# Interface edits in a minibinder against an HK97 gp10 family phage protein

The target is an HK97 gp10 family phage protein from Paenibacillus.

Target sequence: MSFRNGFKEYAEQMKRMTELVETETPTFVAQMGNRALAKTKKRTPVDQGLLRNGWRLSNVEREGDKWKVTLFNNTEYALYIEYGHRLVIGGKTKGRVKGRFMMTTSCKEVENEMPNHWMRFMRSLWKEAGSLD

Starting binder sequence: MKKKKKLKYVFEAGDEIQEFIELLRKLAKVLTELVYLEAKEESGEEVDEEEIEEKEKEFKELQEELFKKAFDIFMGKFSKSER

Computed backbone of the complex, before any changes:
């Protein structure tokens, strides 16, 4: 009983696809992080220059079975601008300032776009792995 | 430490990407084992036919799983899982 040469070719294709997905997934994650960074900067009020210039994107890191990238801002008041805070005047709470959600909105938009971008990314890799050359 | 939390958002490769990678790895492994068993048989060595049949069944099951996962992702519809 012998297998066709097609099994050997198929095995090589699957190995190439596996290697491509492994090596290129960090690139995909970085691209999504960069899209979120750009969107977040655009949403940051122009009169908040320190906050706008404070957005950072980490390196892509492997953590267990996942690749991760972190968008962050270390400006001390960034949390309050993002999520909102109490409005205190003369020691009394006068109401609440609503959050701007610069980062949250942008990141959710990118997450909603991820399946489509992932599909195009995988299709590109699949074509590369399926090349007879 | 009395510092307030920092503002951050973490992007991860989705669980479906990791599931897809894992299926690719399993499929590549099973195919490689089948190629090895074929080479062994062609060299005149004895092979366990039941082992070949089990690996072929595993290959078919993994291939179906891979196609289903790829199809769900590529179509971007009717995914019921949220993660």
């Amino acid at each position: 009983m012998s297998f066709r040469n097609g099994f050997k070719e198929y095995a090589e294709q699957m190995k190439r696809m596996t290697e491509l997905v492994e090596t290129e997934t960090p690139t995909f994650v970085a691209q999504m992080g960069n899209r979120a960074l750009a969107k977040t900067k655009k949403r940051t009020p122009v009169d908040q220059g320190l906050l706008r210039n404070g957005w950072r994107l980490s390196n892509v890191e492997r953590e267990g079975d996942k690749w991760k990238v972190t968008l962050f801002n270390n400006t001390e008041y960034a949390l309050y601008i993002e999520y909102g805070h109490r409005l205190v005047i003369g020691g009394k709470t006068k109401g609440r300032v609503k959050g701007r959600f610069m980062m949250t909105t942008s990141c959710k938009e990118v997450e909603n776009e991820m399946p489509n971008h992932w599909m195009r990314f995988m299709r590109s890799l699949w074509k590369e792995a399926g090349s007879l050359d | 430490m009395k510092k307030k939390k920092k503002l951050k958002y973490v992007f991860e490769a989705g669980d479906e990407i990791q599931e897809f990678i894992e299926l690719l790895r399993k499929l590549a492994k099973v195919l490689t084992e089948l190629v090895y068993l074929e080479a062994k048989e062609e060299s005149g060595e004895e092979v366990d036919e039941e082992e070949i049949e089990e690996k072929e069944k595993e290959f078919k099951e993994l291939q179906e799983e891979l196609f289903k996962k790829a199809f769900d992702i590529f179509m971007g519809k009717f995914s019921k899982s949220e993660r």

All structures and effects on binding described here come from computational prediction, not laboratory measurement.

## Y9Q and L31W

Binder Tyr9, on the first strand, pairs with the backbone of target Leu71, packs against Met103 and Cys107, and hydrogen bonds to Glu111. Binder Leu31, on the first helix, touches target Tyr10, Ala11 and Met14. Predicted affinity following Y9Q and L31W turns out lower, so the starting design stays. The variant cannot be placed reliably on the target, leaving the cause unresolved.

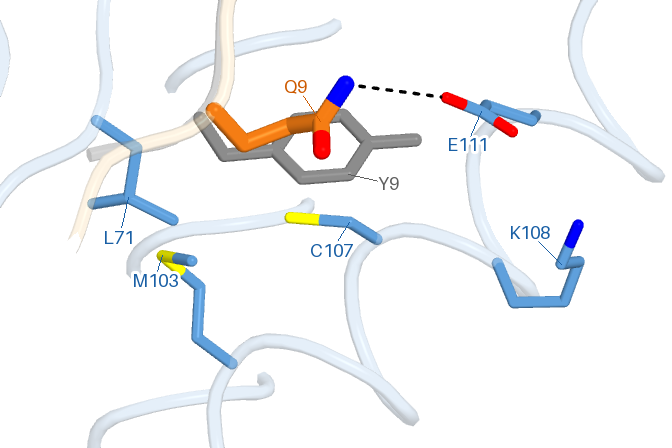
Y9Q near target Leu71, Met103, Cys107 and Glu111, with the old side chain gray, the new one orange and target residues blue. Throughout, dashed lines are the polar contacts of just the one model drawn; the discussion ignores those that don't recur across predictions.

## F11I and R25A

Binder Phe11 lies against target Gly33, Ala36, Val69, Cys107, Val110 and Glu111, while binder Arg25 forms a salt bridge with target Glu22. Incorporating F11I and R25A is predicted to leave affinity about the same, and neither is kept. Ile11 retains backbone pairing with target Val69 and touches Cys107 and Met114, which may compensate for the missing ring. The lost salt bridge appears dispensable here.

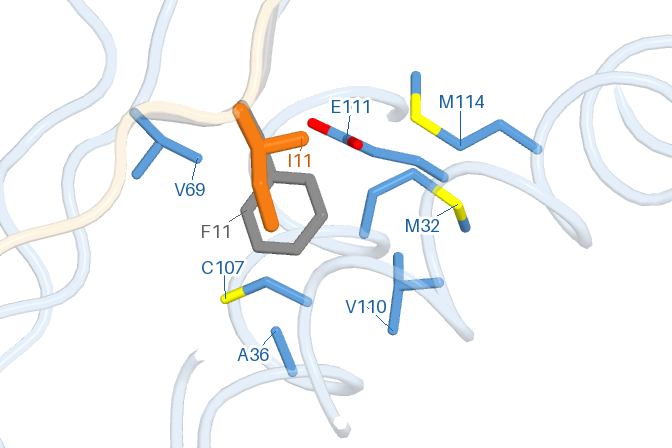
F11I among target Ala36, Val69, Cys107 and Met114.

## K5E and L34M

Binder Lys5, in a loop, grazes target Leu79, and binder Leu34 grazes target Phe3. Should K5E and L34M be made, recognition of the target is expected to continue essentially unaltered, so both are dropped. Glu5 has no stable partner and Met34 meets target Phe7, apparently adding little.

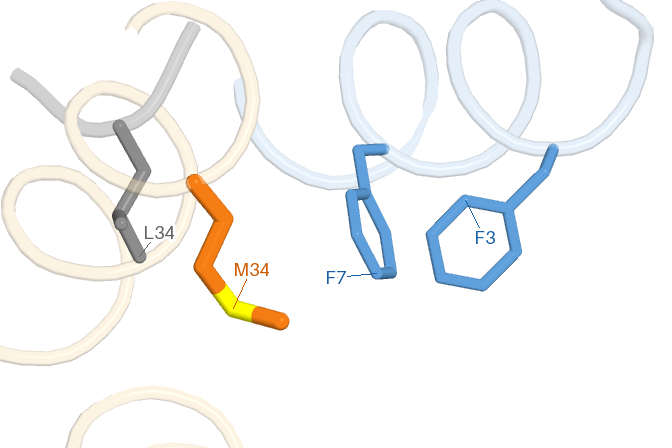
L34M beside target Phe3 and Phe7.

## A13M and S79G

Binder Ala13 pairs with target Trp67 through its backbone, while binder Ser79, on the second strand, has no lasting contact. The computed effect of A13M with S79G is favorable for binding, and this becomes the best design so far. Met13 keeps the pairing and reaches target Phe28, Val29 and Trp118. Filling this hydrophobic patch probably explains the gain, although Gly79, still without a partner, could act indirectly.

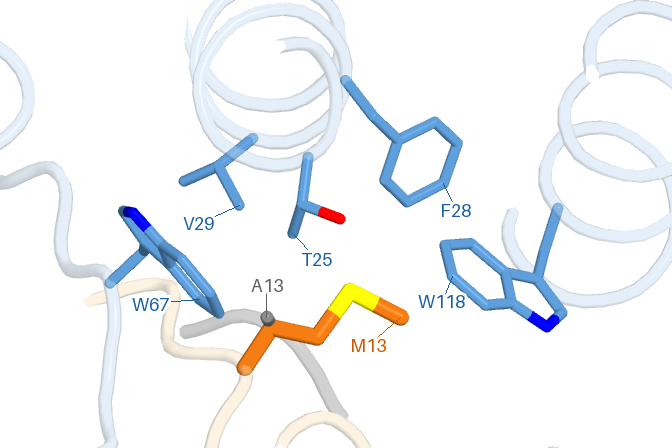
A13M with target Phe28, Val29, Trp67 and Trp118.

## Y9L, D15E and R25K

Binder Tyr9 hydrogen bonds to target Glu111, binder Asp15 skims target Lys66, and binder Arg25 contacts target Thr18 and Glu22. Modelled affinity following Y9L, D15E and R25K is lower, and the edits are discarded. Lys25 preserves its position's contacts and Glu15 only brushes target Asp65. Leu9 loses target Glu111, suggesting that the tyrosine's reach and hydroxyl matter.

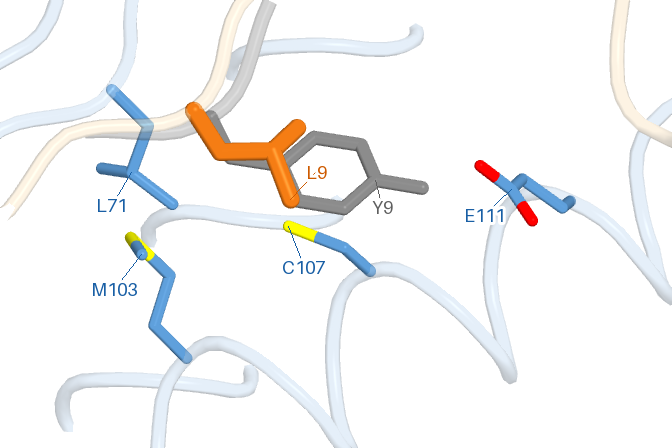
Y9L with target Leu71, Met103, Cys107 and Glu111.

## K8R and T32D

Binder Lys8 rests on target Thr70 and Phe72, while binder Thr32 hardly reaches target Ala11 and Lys15. Incorporating K8R and T32D is predicted to boost affinity, and both carry forward. Arg8 makes only light contacts, whereas Asp32 forms a salt bridge with target Lys15. That charge pair is the likelier contributor, though it is not tested alone.

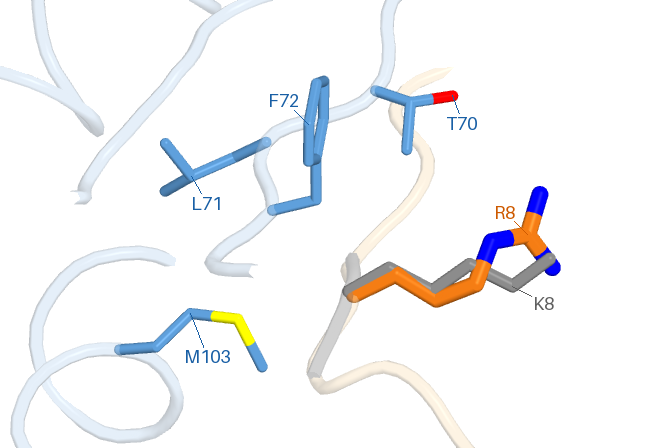
K8R near target Thr70, Leu71, Phe72 and Met103.

## Q18I, R25K and V35N

Along the binder's first helix, Gln18 touches target Asp65, Arg25 pairs with target Glu22, and Val35 meets target Phe7 and Lys8. With Q18I, R25K and V35N, recognition is expected to deteriorate, so the variant is set aside. Ile18 adds target Trp67, Lys25 keeps the salt bridge, and Asn35 hydrogen bonds to the backbone of target Phe7 and Lys8. These contacts do not explain the decline.

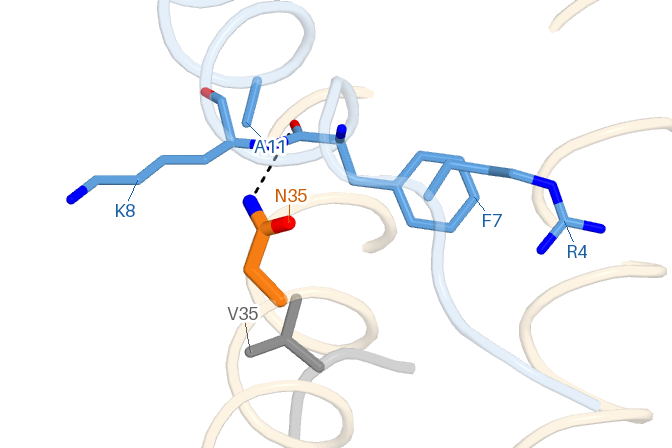
V35N near target Arg4, Phe7, Lys8 and Ala11.

## I17V, I73V and F74A

Binder Ile17 and Ile73, on different helices, both touch target Trp118, and binder Phe74 lies against target Met119. The modelled effect of I17V, I73V and F74A is favorable for binding, and all are retained. Both valines keep target Trp118, Val17 adds target Thr25 and Trp67, and Ala74 contacts target Pro115 and Met119. Binder Met75 also gains target Pro115. Smaller side chains may let the helices settle more closely.

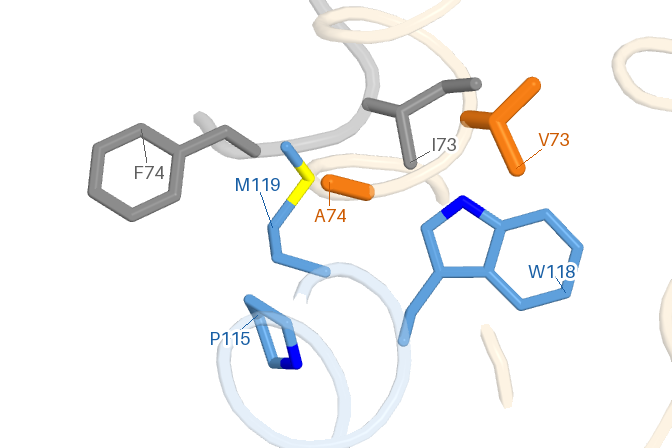
F74A and I73V by target Pro115, Trp118 and Met119, with the old binder overlaid on the new pose.

## G14Q, A74M and R83L

In the binder's loops, Gly14 skims target Asp65 and Lys66, and Arg83 touches target Tyr83. Binder Ala74 sits against target Pro115 and Met119. Predicted affinity following G14Q, A74M and R83L turns out lower, and none is kept. Gln14 hydrogen bonds to target Asp65, Leu83 loosens its contact, and Met74 trades target Pro115 for Met122. Renewed bulk at position 74, or lost glycine flexibility, may disturb the fit.

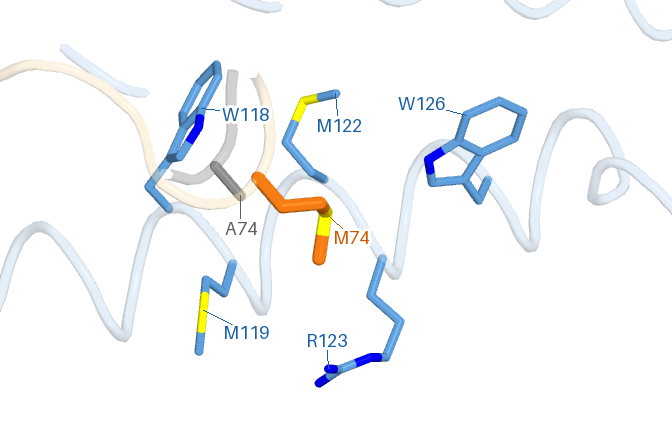
A74M near target Trp118, Met119 and Met122, with the old binder overlaid on the new pose.

## M13F and V35P

Binder Met13 nestles among target Thr25, Phe28, Val29 and Trp118, and binder Val35 touches target Phe7 and Lys8. Incorporating M13F and V35P is predicted to reduce affinity sharply, so both are rejected. Phe13 keeps those neighbors and adds target Met114, while Pro35 only grazes target Phe7. Proline lacks the backbone hydrogen a helix needs and is a plausible cause, though the rigid phenyl ring may also fit poorly.

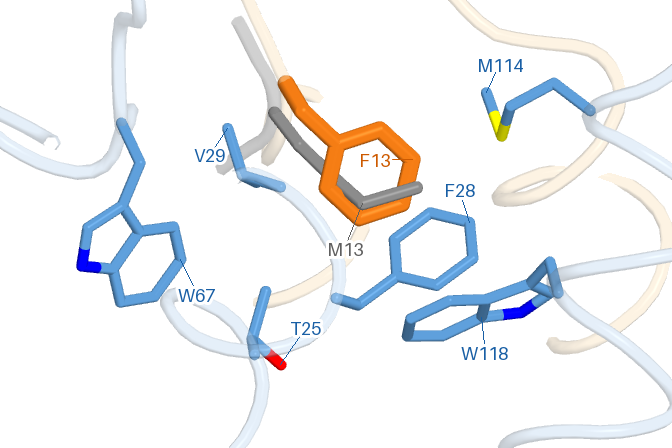
M13F among target Phe28, Val29, Met114 and Trp118.

## Y9I, F11Y and D15T

Binder Tyr9 bonds to target Glu111, binder Phe11 occupies the patch containing target Ala36 and Val110, and binder Asp15 lies near the like-charged target Asp65. Should Y9I, F11Y and D15T be made, modelled recognition deteriorates greatly, and the best design so far stands. Ile9 loses target Glu111 and Tyr11 loses target Val110. A missing hydrogen bond and a hydroxyl in nonpolar surroundings probably outweigh any charge relief from Thr15.

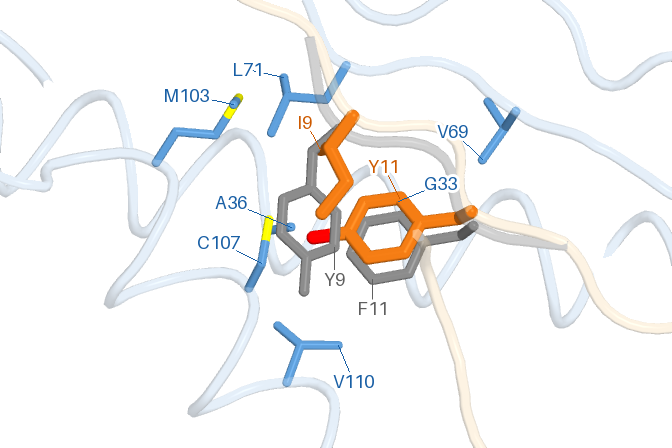
F11Y and Y9I with target Ala36, Val69, Leu71, Cys107 and Val110.

## I21H, E38F and A39E

Binder Ile21 touches target Val21 and Glu22, binder Glu38 touches target Arg4, and binder Ala39 has no stable partner. The computed effect of I21H, E38F and A39E is unfavorable for binding, and they are dropped. Phe38 adds target Phe7, and Glu39 forms a salt bridge with target Lys8. His21 bonds to the backbone of target Thr18 but loses target Val21, a hydrophobic contact that may be worth more than these additions.

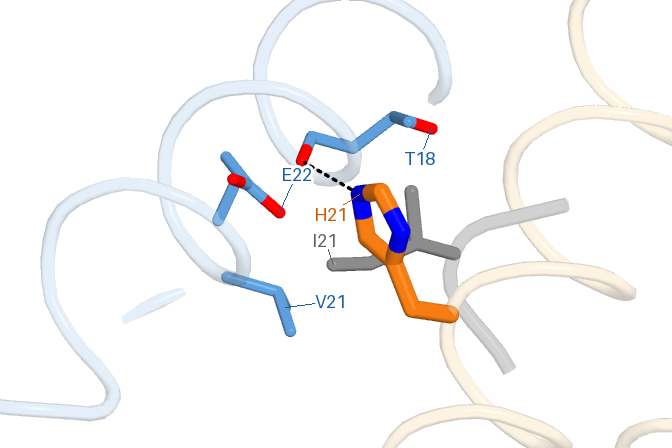
I21H beside target Thr18, Val21 and Glu22.

## L7Y, E42D and R83L

Binder Leu7 sits among target Trp55, Ala78, Leu79, Glu82, Tyr83 and Met103, with a backbone bond to Asn73. Binder Glu42 pairs with target Arg4, and binder Arg83 touches target Tyr83. Predicted affinity following L7Y, E42D and R83L is about unchanged, so none is adopted. Tyr7 loses target Trp55, Ala78 and Asn73, Asp42 loses the salt bridge, and Leu83 keeps its partner. The contacts leave unclear why these losses cost so little.

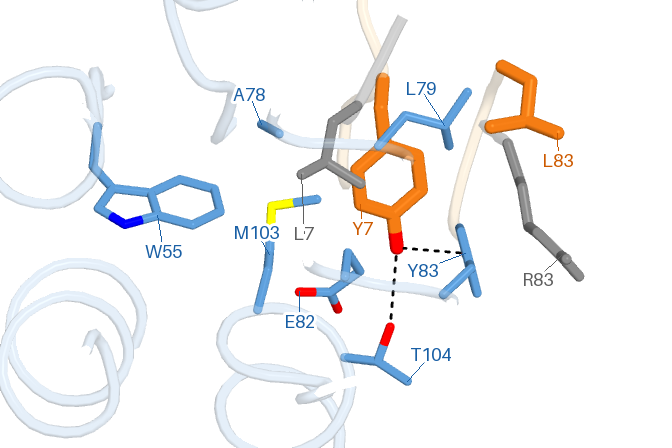
L7Y and R83L near target Trp55, Leu79, Tyr83 and Met103.

## E12Y and L24M

Binder Glu12 forms a salt bridge with target Lys66 and touches Lys68, while binder Leu24 meets target Met14, Met17 and Thr18. Incorporating E12Y and L24M is expected to reduce affinity, and both are discarded. Tyr12 touches both lysines but cannot balance their charge, a possible source of the decline. Met24 exchanges target Met17 for Val21, and other contacts along its helix disappear.

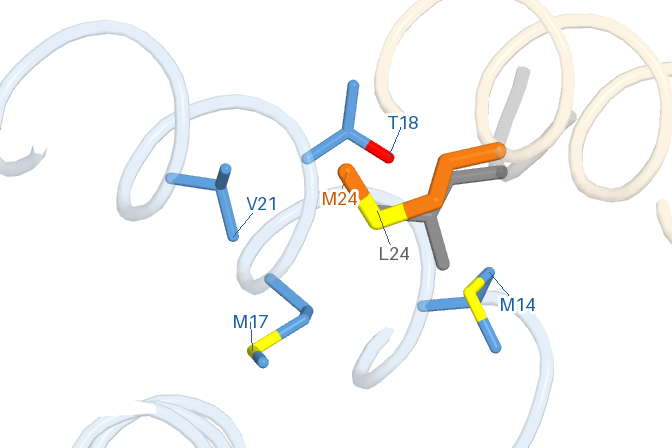
L24M with target Met14, Met17, Thr18 and Val21.

## L24I and E38Y

Binder Leu24 again starts against target Met14, Met17 and Thr18, and binder Glu38 against target Arg4. With L24I and E38Y, recognition is predicted to deteriorate, so neither is kept. Tyr38 adds target Phe7, but Ile24 loses target Met17, as Met24 does. Leucine's shape may suit this site, although both aromatic replacements at position 38 also accompany declines.

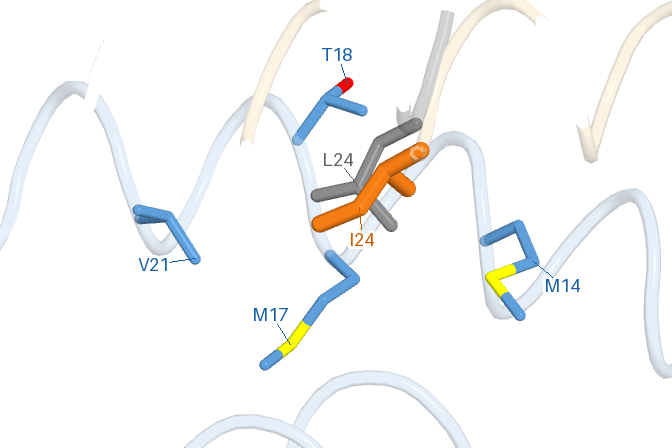
L24I with target Met14, Met17, Thr18 and Val21.

## V35N and E42F

Binder Val35 touches target Phe7 and Lys8, and binder Glu42 forms a salt bridge with target Arg4. The predicted effect of V35N with E42F is favorable for binding, making this the best design so far. Asn35 retains target Lys8, Phe42 meets target Phe3, and binder Leu24 and Leu66 gain target Trp126. Because V35N also appears in an earlier losing variant, the aromatic contact is a plausible explanation, but neither edit is isolated.

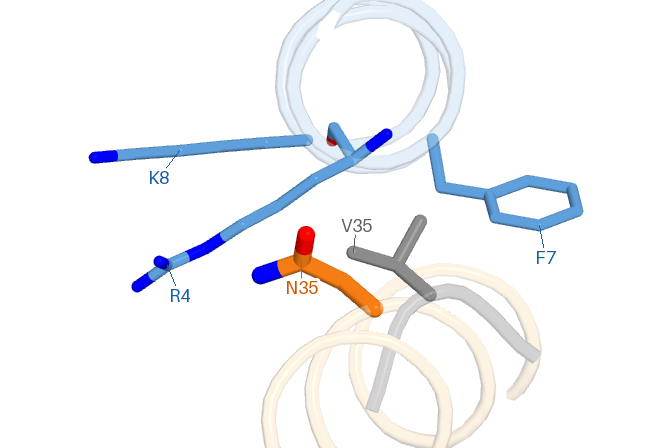
V35N beside target Arg4, Phe7 and Lys8.

## Y9D and L27D

Binder Tyr9 contacts target Met103, Cys107 and Glu111, and binder Leu27 rests on target Met14. Computed affinity following Y9D and L27D turns out much lower, and the variant is rejected. Asp9 loses target Glu111, Asp27 stays beside target Met14, and the recent contacts with target Trp126 vanish. Placing carboxylates against methionines probably costs hydration without supplying a charge partner.

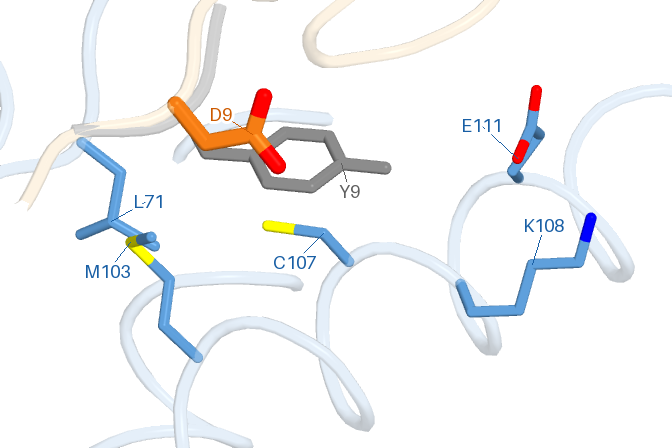
Y9D near target Leu71, Met103, Cys107 and Glu111.

## A70I, V73I and K80Y

On the binder's second helix, Ala70 grazes target Trp118 and Val73 packs against it. Binder Lys80 skims target Glu111. Incorporating A70I, V73I and K80Y is predicted to boost affinity, and all carry forward. Ile70 reaches target Met119 and Met122 and makes a backbone hydrogen bond to Trp118. Ile73, the starting residue restored, keeps its partner, while Tyr80 makes only light contacts. Added hydrophobic packing at position 70 seems the likeliest reason.

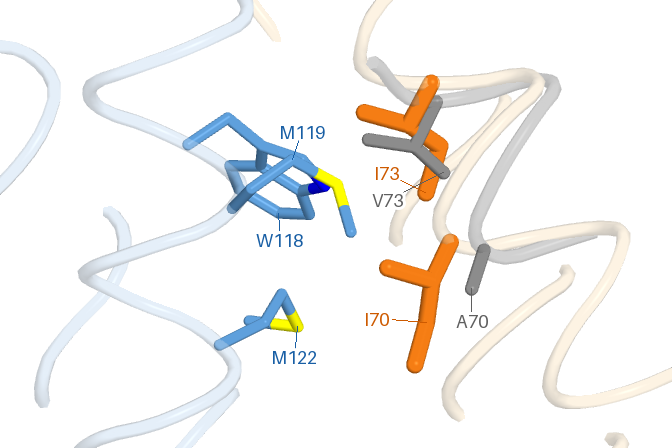
A70I and V73I against target Trp118, Met119 and Met122.

## D15G, L31Y and D32H

Binder Asp15 lies near target Asp65, and binder Leu31 touches target Phe7, Tyr10 and Ala11. Binder Asp32 pairs with target Lys15, close to target Glu12. Should D15G, L31Y and D32H be made, recognition is expected to deteriorate markedly, so none is retained. Tyr31 adds target Met14, but His32 has no stable contact. The lost salt bridge may be responsible, perhaps together with glycine destabilizing the helix.

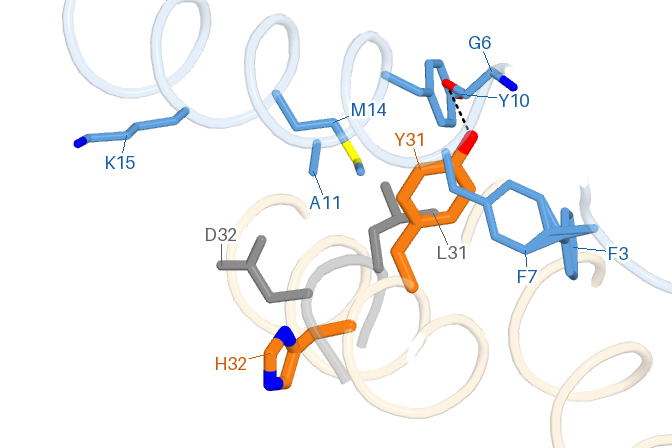
L31Y and D32H near target Phe7, Tyr10, Met14 and Lys15.

## The resulting design and what the predictions favor

The best design overall carries K8R, A13M, I17V, T32D, V35N, E42F, A70I, F74A, S79G and K80Y. It is predicted to bind far better than the start, with a confidently modelled interface.

Final binder sequence: MKKKKKLRYVFEMGDEVQEFIELLRKLAKVLDELNYLEAKEFSGEEVDEEEIEEKEKEFKELQEELFKKIFDIAMGKFGYSER

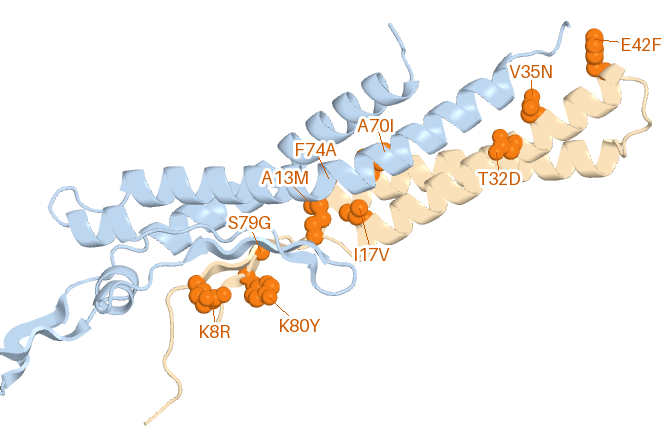
The final complex, with the target pale blue, the binder pale orange and side chains that differ from the start as orange spheres.

The predictions favor a binder strand that pairs with the backbone of target Trp67, Val69 and Leu71. It carries tyrosine at position 9 for target Glu111, a nonpolar residue at 11, an acid at 12 for target Lys66, and methionine at 13 for the patch around target Phe28.

On the binder's first helix, they favor aliphatic residues at 17, 21, 24, 27 and 31, aspartate at 32 for target Lys15, and phenylalanine at 42 for target Phe3. On the second, isoleucine at 70, valine or isoleucine at 73 and alanine at 74 suit the surface around target Trp118 and Met119.

Because the edits come in groups, each preference is an inference. On that basis, the changes to avoid are replacing binder Tyr9, putting polar or charged groups at 11, 21 or 27, restoring bulk at 74, and introducing proline into the first helix.